Designing an antibody Fv against acylphosphatase

Our target is acylphosphatase from Bacillaceae: MKYVRIHVRGRVQGVGFRFFTQQLAMEHHVFGWVRNEDDGSVLIEATADDQDMKNFITQIKQGPSRFAKVQEADVTKLKGDPGFTSFGIKG

We start from this Fv, numbered sequentially along each chain: VH: EVQLVESGGGLVQPGGSLRLSCATSGYIFDDIIFHWMRQAPGKGLEWVAGIAPGGGATSYADSVKGRFTISVDKSKNTLYLQMNSLRAEDTAVYYCARIYYRGSYYTAQLNEVWGQGTLVTVSS VL: DIQMTQSPSSLSASVGDRVTITCRASQDIGFLLNWYQQKPGKAPKLLIYYASNLQSGVPSRFSGSGSGTDYTLTISSLQPEDFATYYCQQFKSDSDTFGAGTKVEIK

This is the structural model for those sequences.
């Protein structure tokens, strides 16, 4: 089980990115949440098995659509088990 | 229920211009995307252009790039398609569509509605 | 562009039949696929988004499945109001593309 924080920068707000992230998480059995940040970035916390997490991060970096443009995705490994059981949009 | 009403269609000569309007009854939230689609008589569906106003982003099908411009006027709750250098193959019913990405921590749903269309005929 | 090959182009079925419609993408579209229903003289109506999710108000007899390049719309028990043309749409690429459509007719 991997537990990570992903900080996504670029044209990622107002373009359906959080909805895409939630759908992608369900497709790859990823649990956690996604949130818009005041500075225009998007923050994700996620838990998943190693391969599912790798696939999820790869697709996050590629972005969901013609409207979104991911310029940077900083991944930080976190300690512990947060106990996520679903993937939600936090705000 | 959000409703969309297209207008501005009609008969125009090749090389001419038209501006289509799509009046929406719903508020234009940041998480809304609009599209124009078209359907030539007796044919299938074709995507034309899209706009994500909250993100300042637009996109166009290759067949219309440089000729068509999509825009939104939030103060008038209206989506536009400016169509220039029209060709016979642009003849179609044009539909606008509104996609709302409804998200909260517990509920994430997509709501998509279409207008009833406006006919554009490009003929000499 | 990503080409969508929809099959069959038409089918005839009776009320109560199970109907299956397929779309094949020319490359992996990663579940980024919608299904639409269109009746003559009417605007299309979204049925299923992101390959498998029903839009609110769509009857549960409709379902979507698939991944990668191969996707399926299933109507578990065809009803009189389901006689229509059905389209798939990919939105993975910079330019959306639709399948050519499947006309479902009364047998």
């Amino acid at each position: 089980m991997k537990y990570v924080r992903i900080h996504v920068r670029g044209r990622v707000q107002g373009v359906g990115f959080r909805f895409f992230t939630q759908q992608l998480a369900m497709e790859h059995h990823v649990f956690g949440w996604v949130r818009n940040e005041d500075d225009g970035s998007v923050l994700i916390e996620a838990t998943a098995d190693d391969q599912d997490m790798k696939n999820f991060i790869t697709q996050i970096k590629q972005g969901p659509s013609r409207f979104a443009k991911v310029q940077e995705a900083d991944v930080t490994k976190l300690k512990g088990d947060p106990g996520f059981t679903s993937f939600g949009i936090k705000g | 229920e959000v409703q969309l009403v297209e207008s501005g269609g009609g008969l125009v000569q090749p090389g001419g211009s038209l501006r289509l309007s799509c009046a929406t009854s719903g508020y234009i939230f940041d998480d809304i995307i609009f599209h124009w689609m078209r359907q030539a008589p007796g044919k299938g569906l074709e995507w034309v252009a899209g706009i994500a106003p909250g993100g300042g982003a637009t996109s166009y099908a290759d067949s219309v790039k440089g000729r068509f411009t999509i825009s939104v006027d939030k103060s008038k709750n209206t989506l536009y398609l400016q169509m220039n250098s029209l060709r016979a193959e642009d003849t179609a019913v044009y539909y606008c569509a509104r996609i709302y990405y409804r998200g909260s921590y517990y509920t994430a749903q997509l709501n998509e509605v279409w207008g009833q269309g406006t006919l554009v005929t490009v003929s000499s | 562009d990503i080409q969508m090959t929809q099959s069959p182009s038409s089918l005839s079925a009776s009320v109560g039949d199970r109907v299956t419609i397929t779309c094949r993408a020319s490359q992996d579209i990663g579940f980024l696929l919608n299904w639409y229903q269109q009746k003559p003289g009417k605007a299309p109506k979204l049925l299923i988004y992101y390959a498998s999710n029903l839009q609110s108000g769509v009857p549960s007899r409709f379902s979507g499945s698939g991944s990668g390049t191969d996707y399926t719309l299933t109507i578990s028990s065809l009803q009189p109001e389901d006689f229509a043309t059905y389209y798939c749409q990919q939105f993975k690429s910079d330019s959306d593309t639709f399948g050519a459509g499947t006309k479902v007719e009364i047998k």

All the structures and binding effects that follow are computed, not measured.

In silico, heavy-chain G54S and G55V with light-chain S95A should raise affinity for the target. In CDR-H2, the new serine rests against target G14 and hydrogen-bonds to its backbone. The valine gives up glycine's backbone bond to G14 but packs against target R11 and V15, while the light-chain alanine only grazes target R66. Filling the space beside the former glycines plausibly helps, though we cannot separate the three mutations. This mutant becomes our baseline.

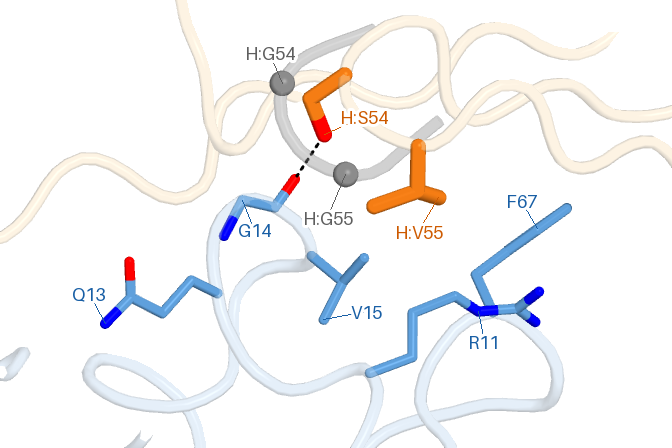
Heavy-chain G55V and G54S, with old side chains in gray, new ones in orange, and target residues including R11, G14 and V15 in blue. In every panel, a dashed line is a polar contact in that particular model; some don't hold up in repeat predictions, and the text doesn't count them.

What we model next is heavy-chain S54K and V55N with light-chain A95S, and binding appears essentially unaffected. Lysine still lies against target G14, without serine's hydrogen bond. Asparagine keeps target R11 and trades packing on V15 for a bond to the Q13 backbone, and the light-chain serine has no lasting contact. The exchanges may simply balance, and we keep the baseline.

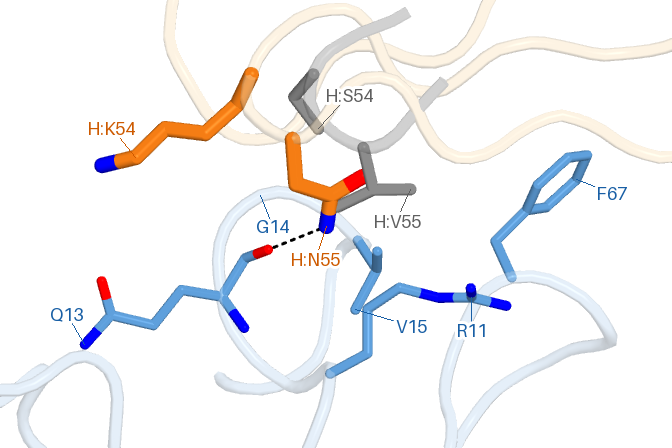
Heavy-chain V55N and S54K beside target R11, Q13, G14 and V15.

Consider heavy-chain I32N, H35Y and S59Y. Relative to the baseline, predicted affinity is sharply lowered. Both tyrosines pack against target R66 and F67, with heavy-chain Y35 adding a hydrogen bond to R66 and heavy-chain Y59 one to target R11. But the asparagine loses a faint touch on target G14, and neighboring heavy-chain D31 loses bonds to the backbone of target G14 and V15. Perhaps the larger rings nudge CDR-H1 out of place.

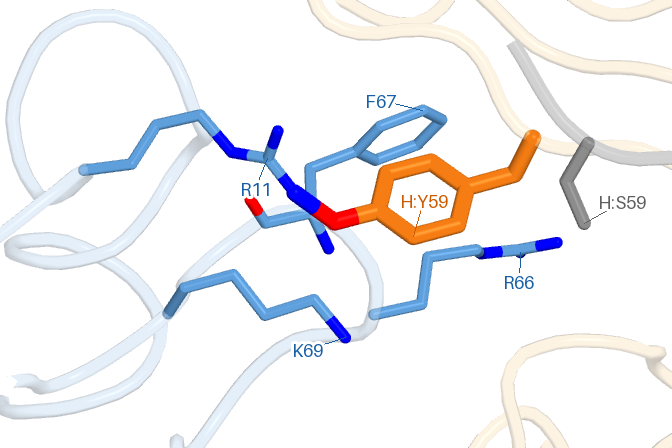
Heavy-chain S59Y with target R11, R66 and F67.

In silico, heavy-chain I33L and S59Q with light-chain A95Q should lower affinity. Leucine meets target F67 just as isoleucine does. The heavy-chain glutamine adds a bond to the backbone of target R66, while the light-chain glutamine loses alanine's slight contact with that arginine. Again heavy-chain D31 loses bonds to target G14 and V15, which may outweigh the gains.

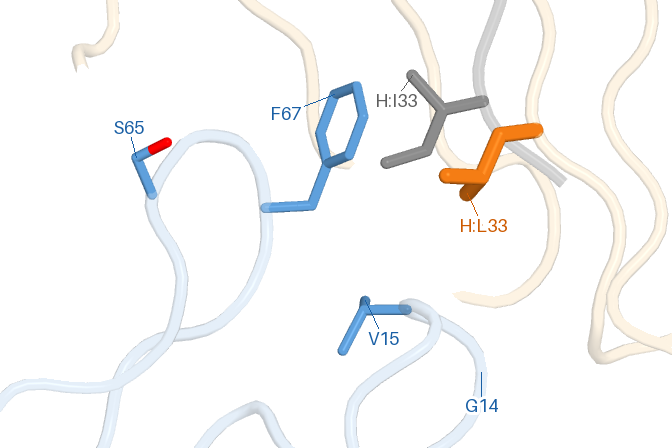
Heavy-chain I33L near target G14, V15 and F67.

Our next model carries heavy-chain D31G, I51L and A57D, and it appears to bind far more weakly. The original aspartate in CDR-H1 bonds to the backbone of target G14, V15 and G16 and forms a salt bridge with target R18. A carboxylate suits such a spot, where a loop enters a helix and backbone NH groups tend to be exposed. Glycine merely brushes G14. The leucine changes little, and the new aspartate's salt bridge with target R11 does not rescue the mutant.

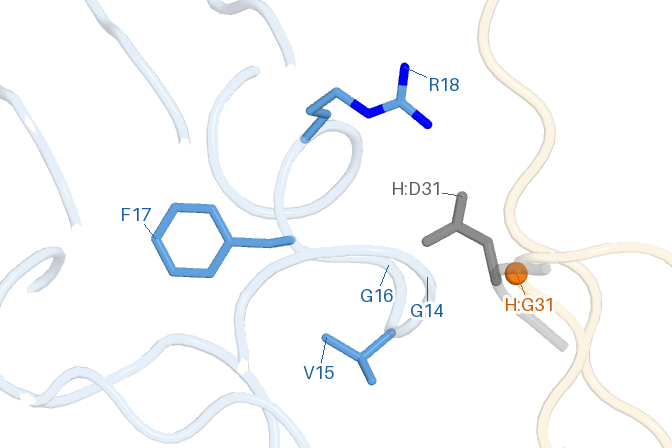
Heavy-chain D31G against target G14 through R18.

Take heavy-chain G50L and A108Y with light-chain L32T. Computed affinity falls far below the baseline. No reliable pose emerges, so we have only the old contacts: the glycine skims target F67, the alanine sits on target F19, and the light-chain leucine meets target F20 and P64. Crowding at the two small heavy-chain positions is a reasonable guess, but no more than that.

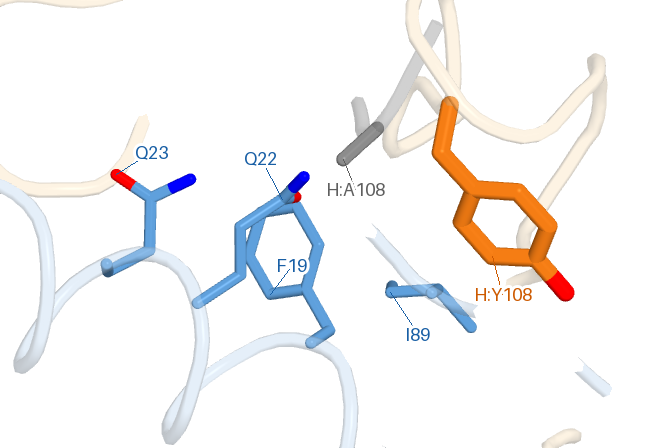
Heavy-chain A108Y with target F19, Q22 and Q23.

In silico, heavy-chain D31S and S59N with light-chain N53S should lower affinity. The light-chain serine preserves a hydrogen bond to target Q23, but the heavy-chain asparagine no longer packs against target R66. Serine at heavy-chain 31, short and uncharged, keeps neither the bonds to the target's backbone nor the salt bridge with its R18. As with glycine, losing the aspartate is a likely cost.

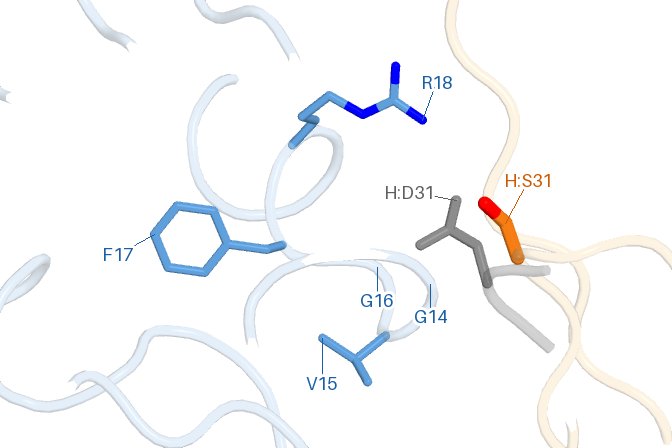
Heavy-chain D31S against target G14 through R18.

What is modeled in this case is heavy-chain S54G and Y105W with light-chain L32S, and it appears to impair binding. In CDR-H3, tryptophan reaches target W33, but tyrosine's backbone pairing with target I89 disappears. The glycine lets go of target G14, and the light-chain serine loses leucine's packing on target F20 and P64. The larger ring probably cannot repay these scattered losses.

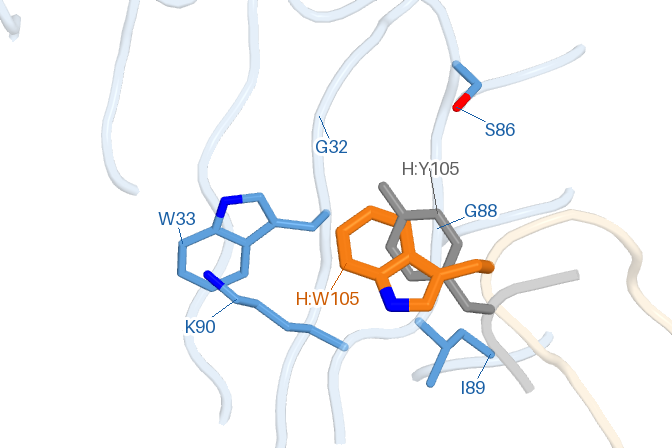
Heavy-chain Y105W among target W33, G88, I89 and K90.

Consider heavy-chain S54T and Y101L with light-chain D94L. Expected affinity is much lower than the baseline's. Tyrosine in CDR-H3 covers target G16 and F19, whereas leucine shifts to target F19 and F20. Threonine lacks serine's bond to target G14, and the light-chain mutation loses a backbone bond to target R66. With heavy-chain D31 also shedding contacts, the hold on both target loops seems to loosen.

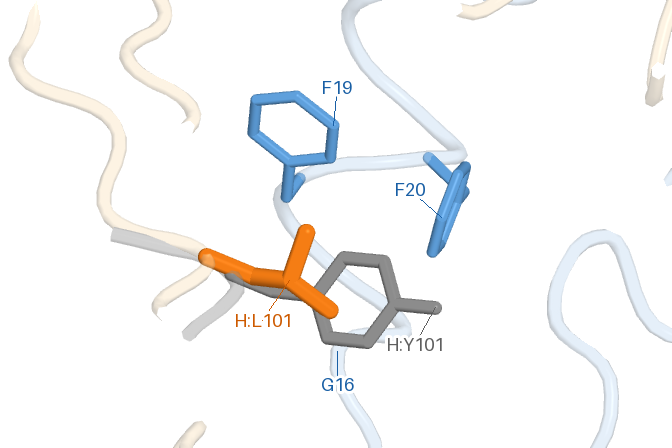
Heavy-chain Y101L beside target G16, F19 and F20.

In silico, heavy-chain D30G and A57V with light-chain S93G should raise affinity. Alanine in CDR-H2 packs only against target F67, and the branched valine spans both F67 and target R11. The glycines retain the old contacts, a light touch on target G14 from the heavy chain and a backbone bond to target R66 from the light chain. Some hydrogen bonding to G14 is lost, so better packing is a plausible, unproven explanation. All three mutations enter the baseline.

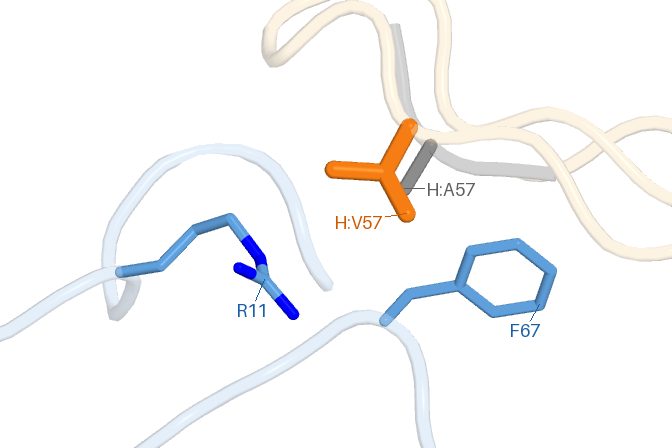
Heavy-chain A57V with target R11 and F67.

Now we model heavy-chain F29Y and R102D with light-chain L32N and Y50M, and the set appears to enhance binding. The mutated residues' own contacts do not tell us why. The first three make no steady contact, and methionine in CDR-L2 keeps target F20 while giving up target F19 and Q23. Elsewhere, heavy-chain Y105 loses packing, while heavy-chain Y106 gains bonds to target Q22 and S86 and settles against target G88. The benefit may therefore come indirectly, through CDR-H3. We carry all four mutations forward.

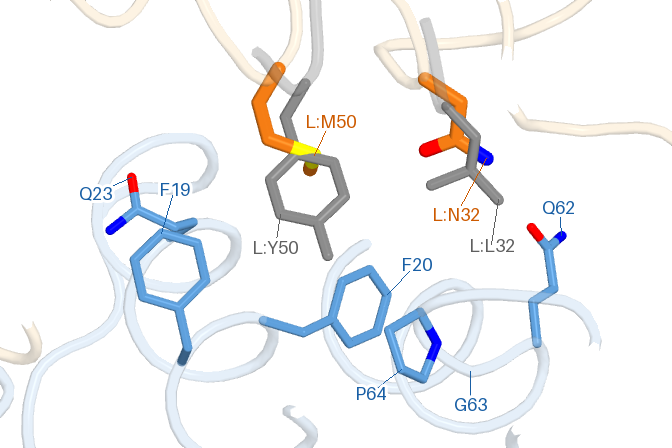
Light-chain Y50M and L32N near target F19, F20, Q23 and P64.

Take heavy-chain V55N and V57A with light-chain G93S. Against the new baseline, predicted affinity drops steeply. The valines pack on target R11, V15 and F67, which their replacements scarcely reach, and the light-chain serine loses the backbone bond to target R66. Remember that heavy-chain V55N is tolerated in an earlier combination, and the other two mutations restore earlier residues. The cost of thinning this patch seems to depend on its surroundings.

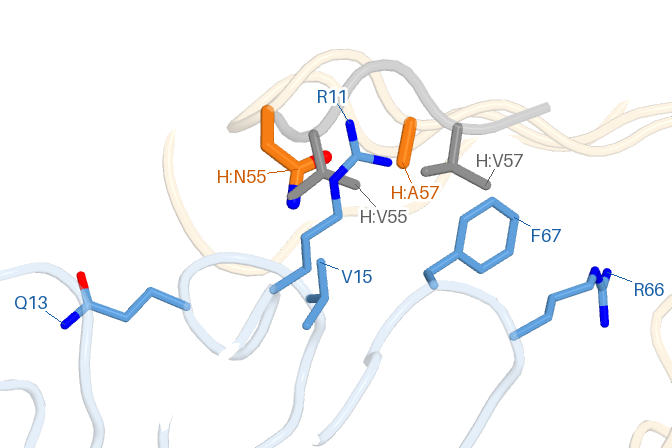
Heavy-chain V55N and V57A with target R11, V15 and F67.

In silico, heavy-chain Y101M and Y106V with light-chain A95E should not appreciably alter affinity. Methionine covers target G16 and F19 as tyrosine does, unlike the earlier leucine. Valine loses the contacts with target S86 and G88 but retains the backbone bonds to target Q22 and I89, suggesting that the main chain matters more here than the ring. The glutamate only grazes target R66. The baseline stands.

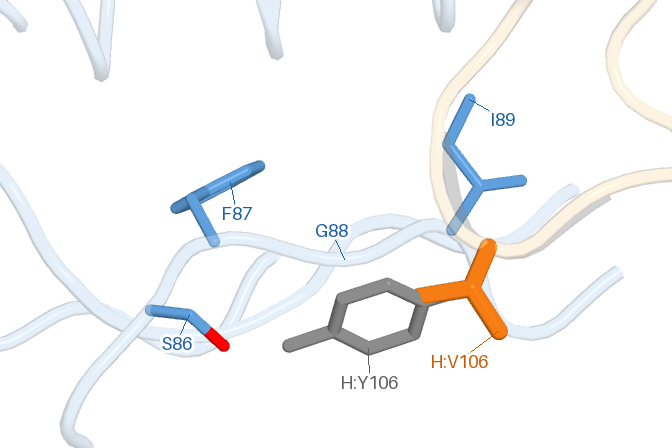
Heavy-chain Y106V alongside target S86 through I89.

What is modeled here is heavy-chain V55L, Y106S and L110M with light-chain Y49D, and it appears to impair binding severely. Leucine and methionine keep their predecessors' partners, and serine keeps the same backbone bonds as the valine we just saw. Suspicion thus falls on the light-chain framework, where an aromatic ring against target F19 becomes a charge that hardly touches it. Contacts with target R66 and Q62 also disappear, however, so the blame remains uncertain.

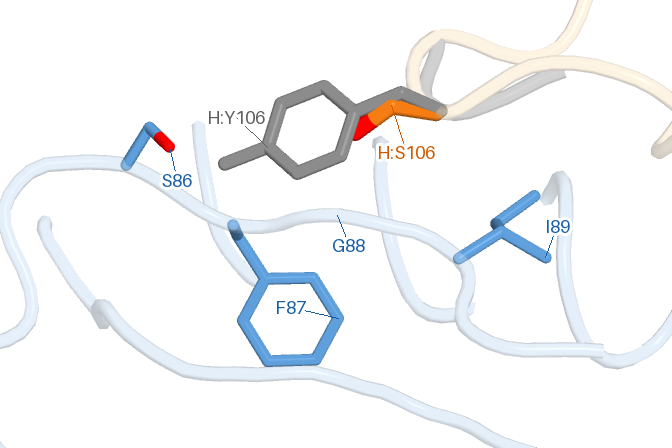
Heavy-chain Y106S alongside target S86 through I89.

Consider heavy-chain G50S and G103L with light-chain Y49W. Relative to the baseline, computed affinity is lowered. Yet each new residue adds contacts: serine bonds to target R66, leucine packs on target R18, F19 and I89, and tryptophan extends from F19 to target Q23. Meanwhile, heavy-chain Y106 loses its backbone pairing with target I89, and light-chain K92 its bond to target Q62. The added bulk may displace more valuable interactions.

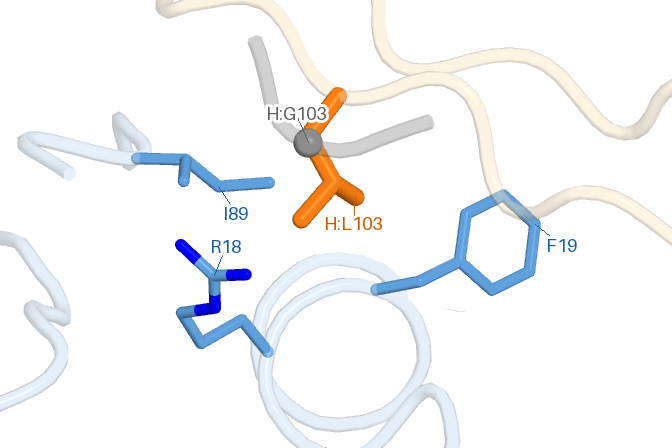
Heavy-chain G103L among target R18, F19 and I89.

In silico, heavy-chain G30D and S54D with light-chain F91L should lower affinity. Both aspartates meet target G14 much as their predecessors do, and leucine loses a faint contact with target P64. Heavy-chain W47 also comes off target R66, and light-chain K92 off target Q62. Clustering negative charges around heavy-chain D31 might be unfavorable, but the contacts give no clear answer.

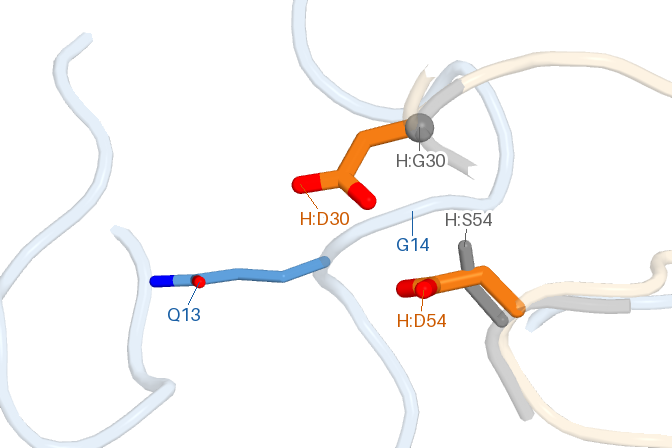
Heavy-chain S54D and G30D beside target Q13 and G14.

Our best design, then, carries heavy-chain F29Y, D30G, G54S, G55V, A57V and R102D, with light-chain L32N, Y50M, S93G and S95A. It is predicted to bind far better than the starting Fv, with a confidently modeled interface.

Here is its sequence: VH: EVQLVESGGGLVQPGGSLRLSCATSGYIYGDIIFHWMRQAPGKGLEWVAGIAPSVGVTSYADSVKGRFTISVDKSKNTLYLQMNSLRAEDTAVYYCARIYYDGSYYTAQLNEVWGQGTLVTVSS VL: DIQMTQSPSSLSASVGDRVTITCRASQDIGFNLNWYQQKPGKAPKLLIYMASNLQSGVPSRFSGSGSGTDYTLTISSLQPEDFATYYCQQFKGDADTFGAGTKVEIK

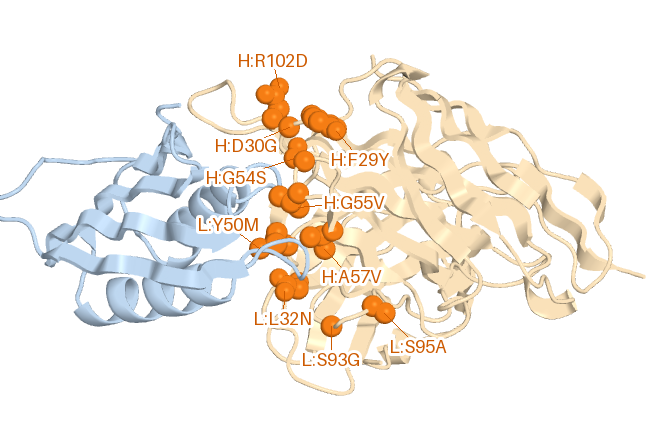
The whole final complex, with the target in pale blue, the binder in pale orange, and side chains that differ from the start as orange spheres.

So what does this target want? Because the mutations come in groups, each lesson is an inference. The predictions favor aspartate at heavy-chain 31, facing the target's G14 to G16 backbone and R18. They favor compact hydrophobic side chains, valines here, at heavy-chain 55 and 57 against target R11, V15 and F67, with serine next door at heavy-chain 54. Around target F19, they favor a largely nonpolar cradle of light-chain Y49, heavy-chain A108 and L110, and tyrosine or methionine at heavy-chain 101.

They also favor preserving the backbone bonds from heavy-chain 106 to target Q22 and I89, and holding target R66 with the backbone of light-chain G93 and D94 and the charge of light-chain D96. They argue against removing the heavy-chain 31 carboxylate, putting a charge at light-chain 49, or enlarging heavy-chain 50, 59, 103 and 108. In these models, a new contact is worth having only when the rest of the interface can accommodate it.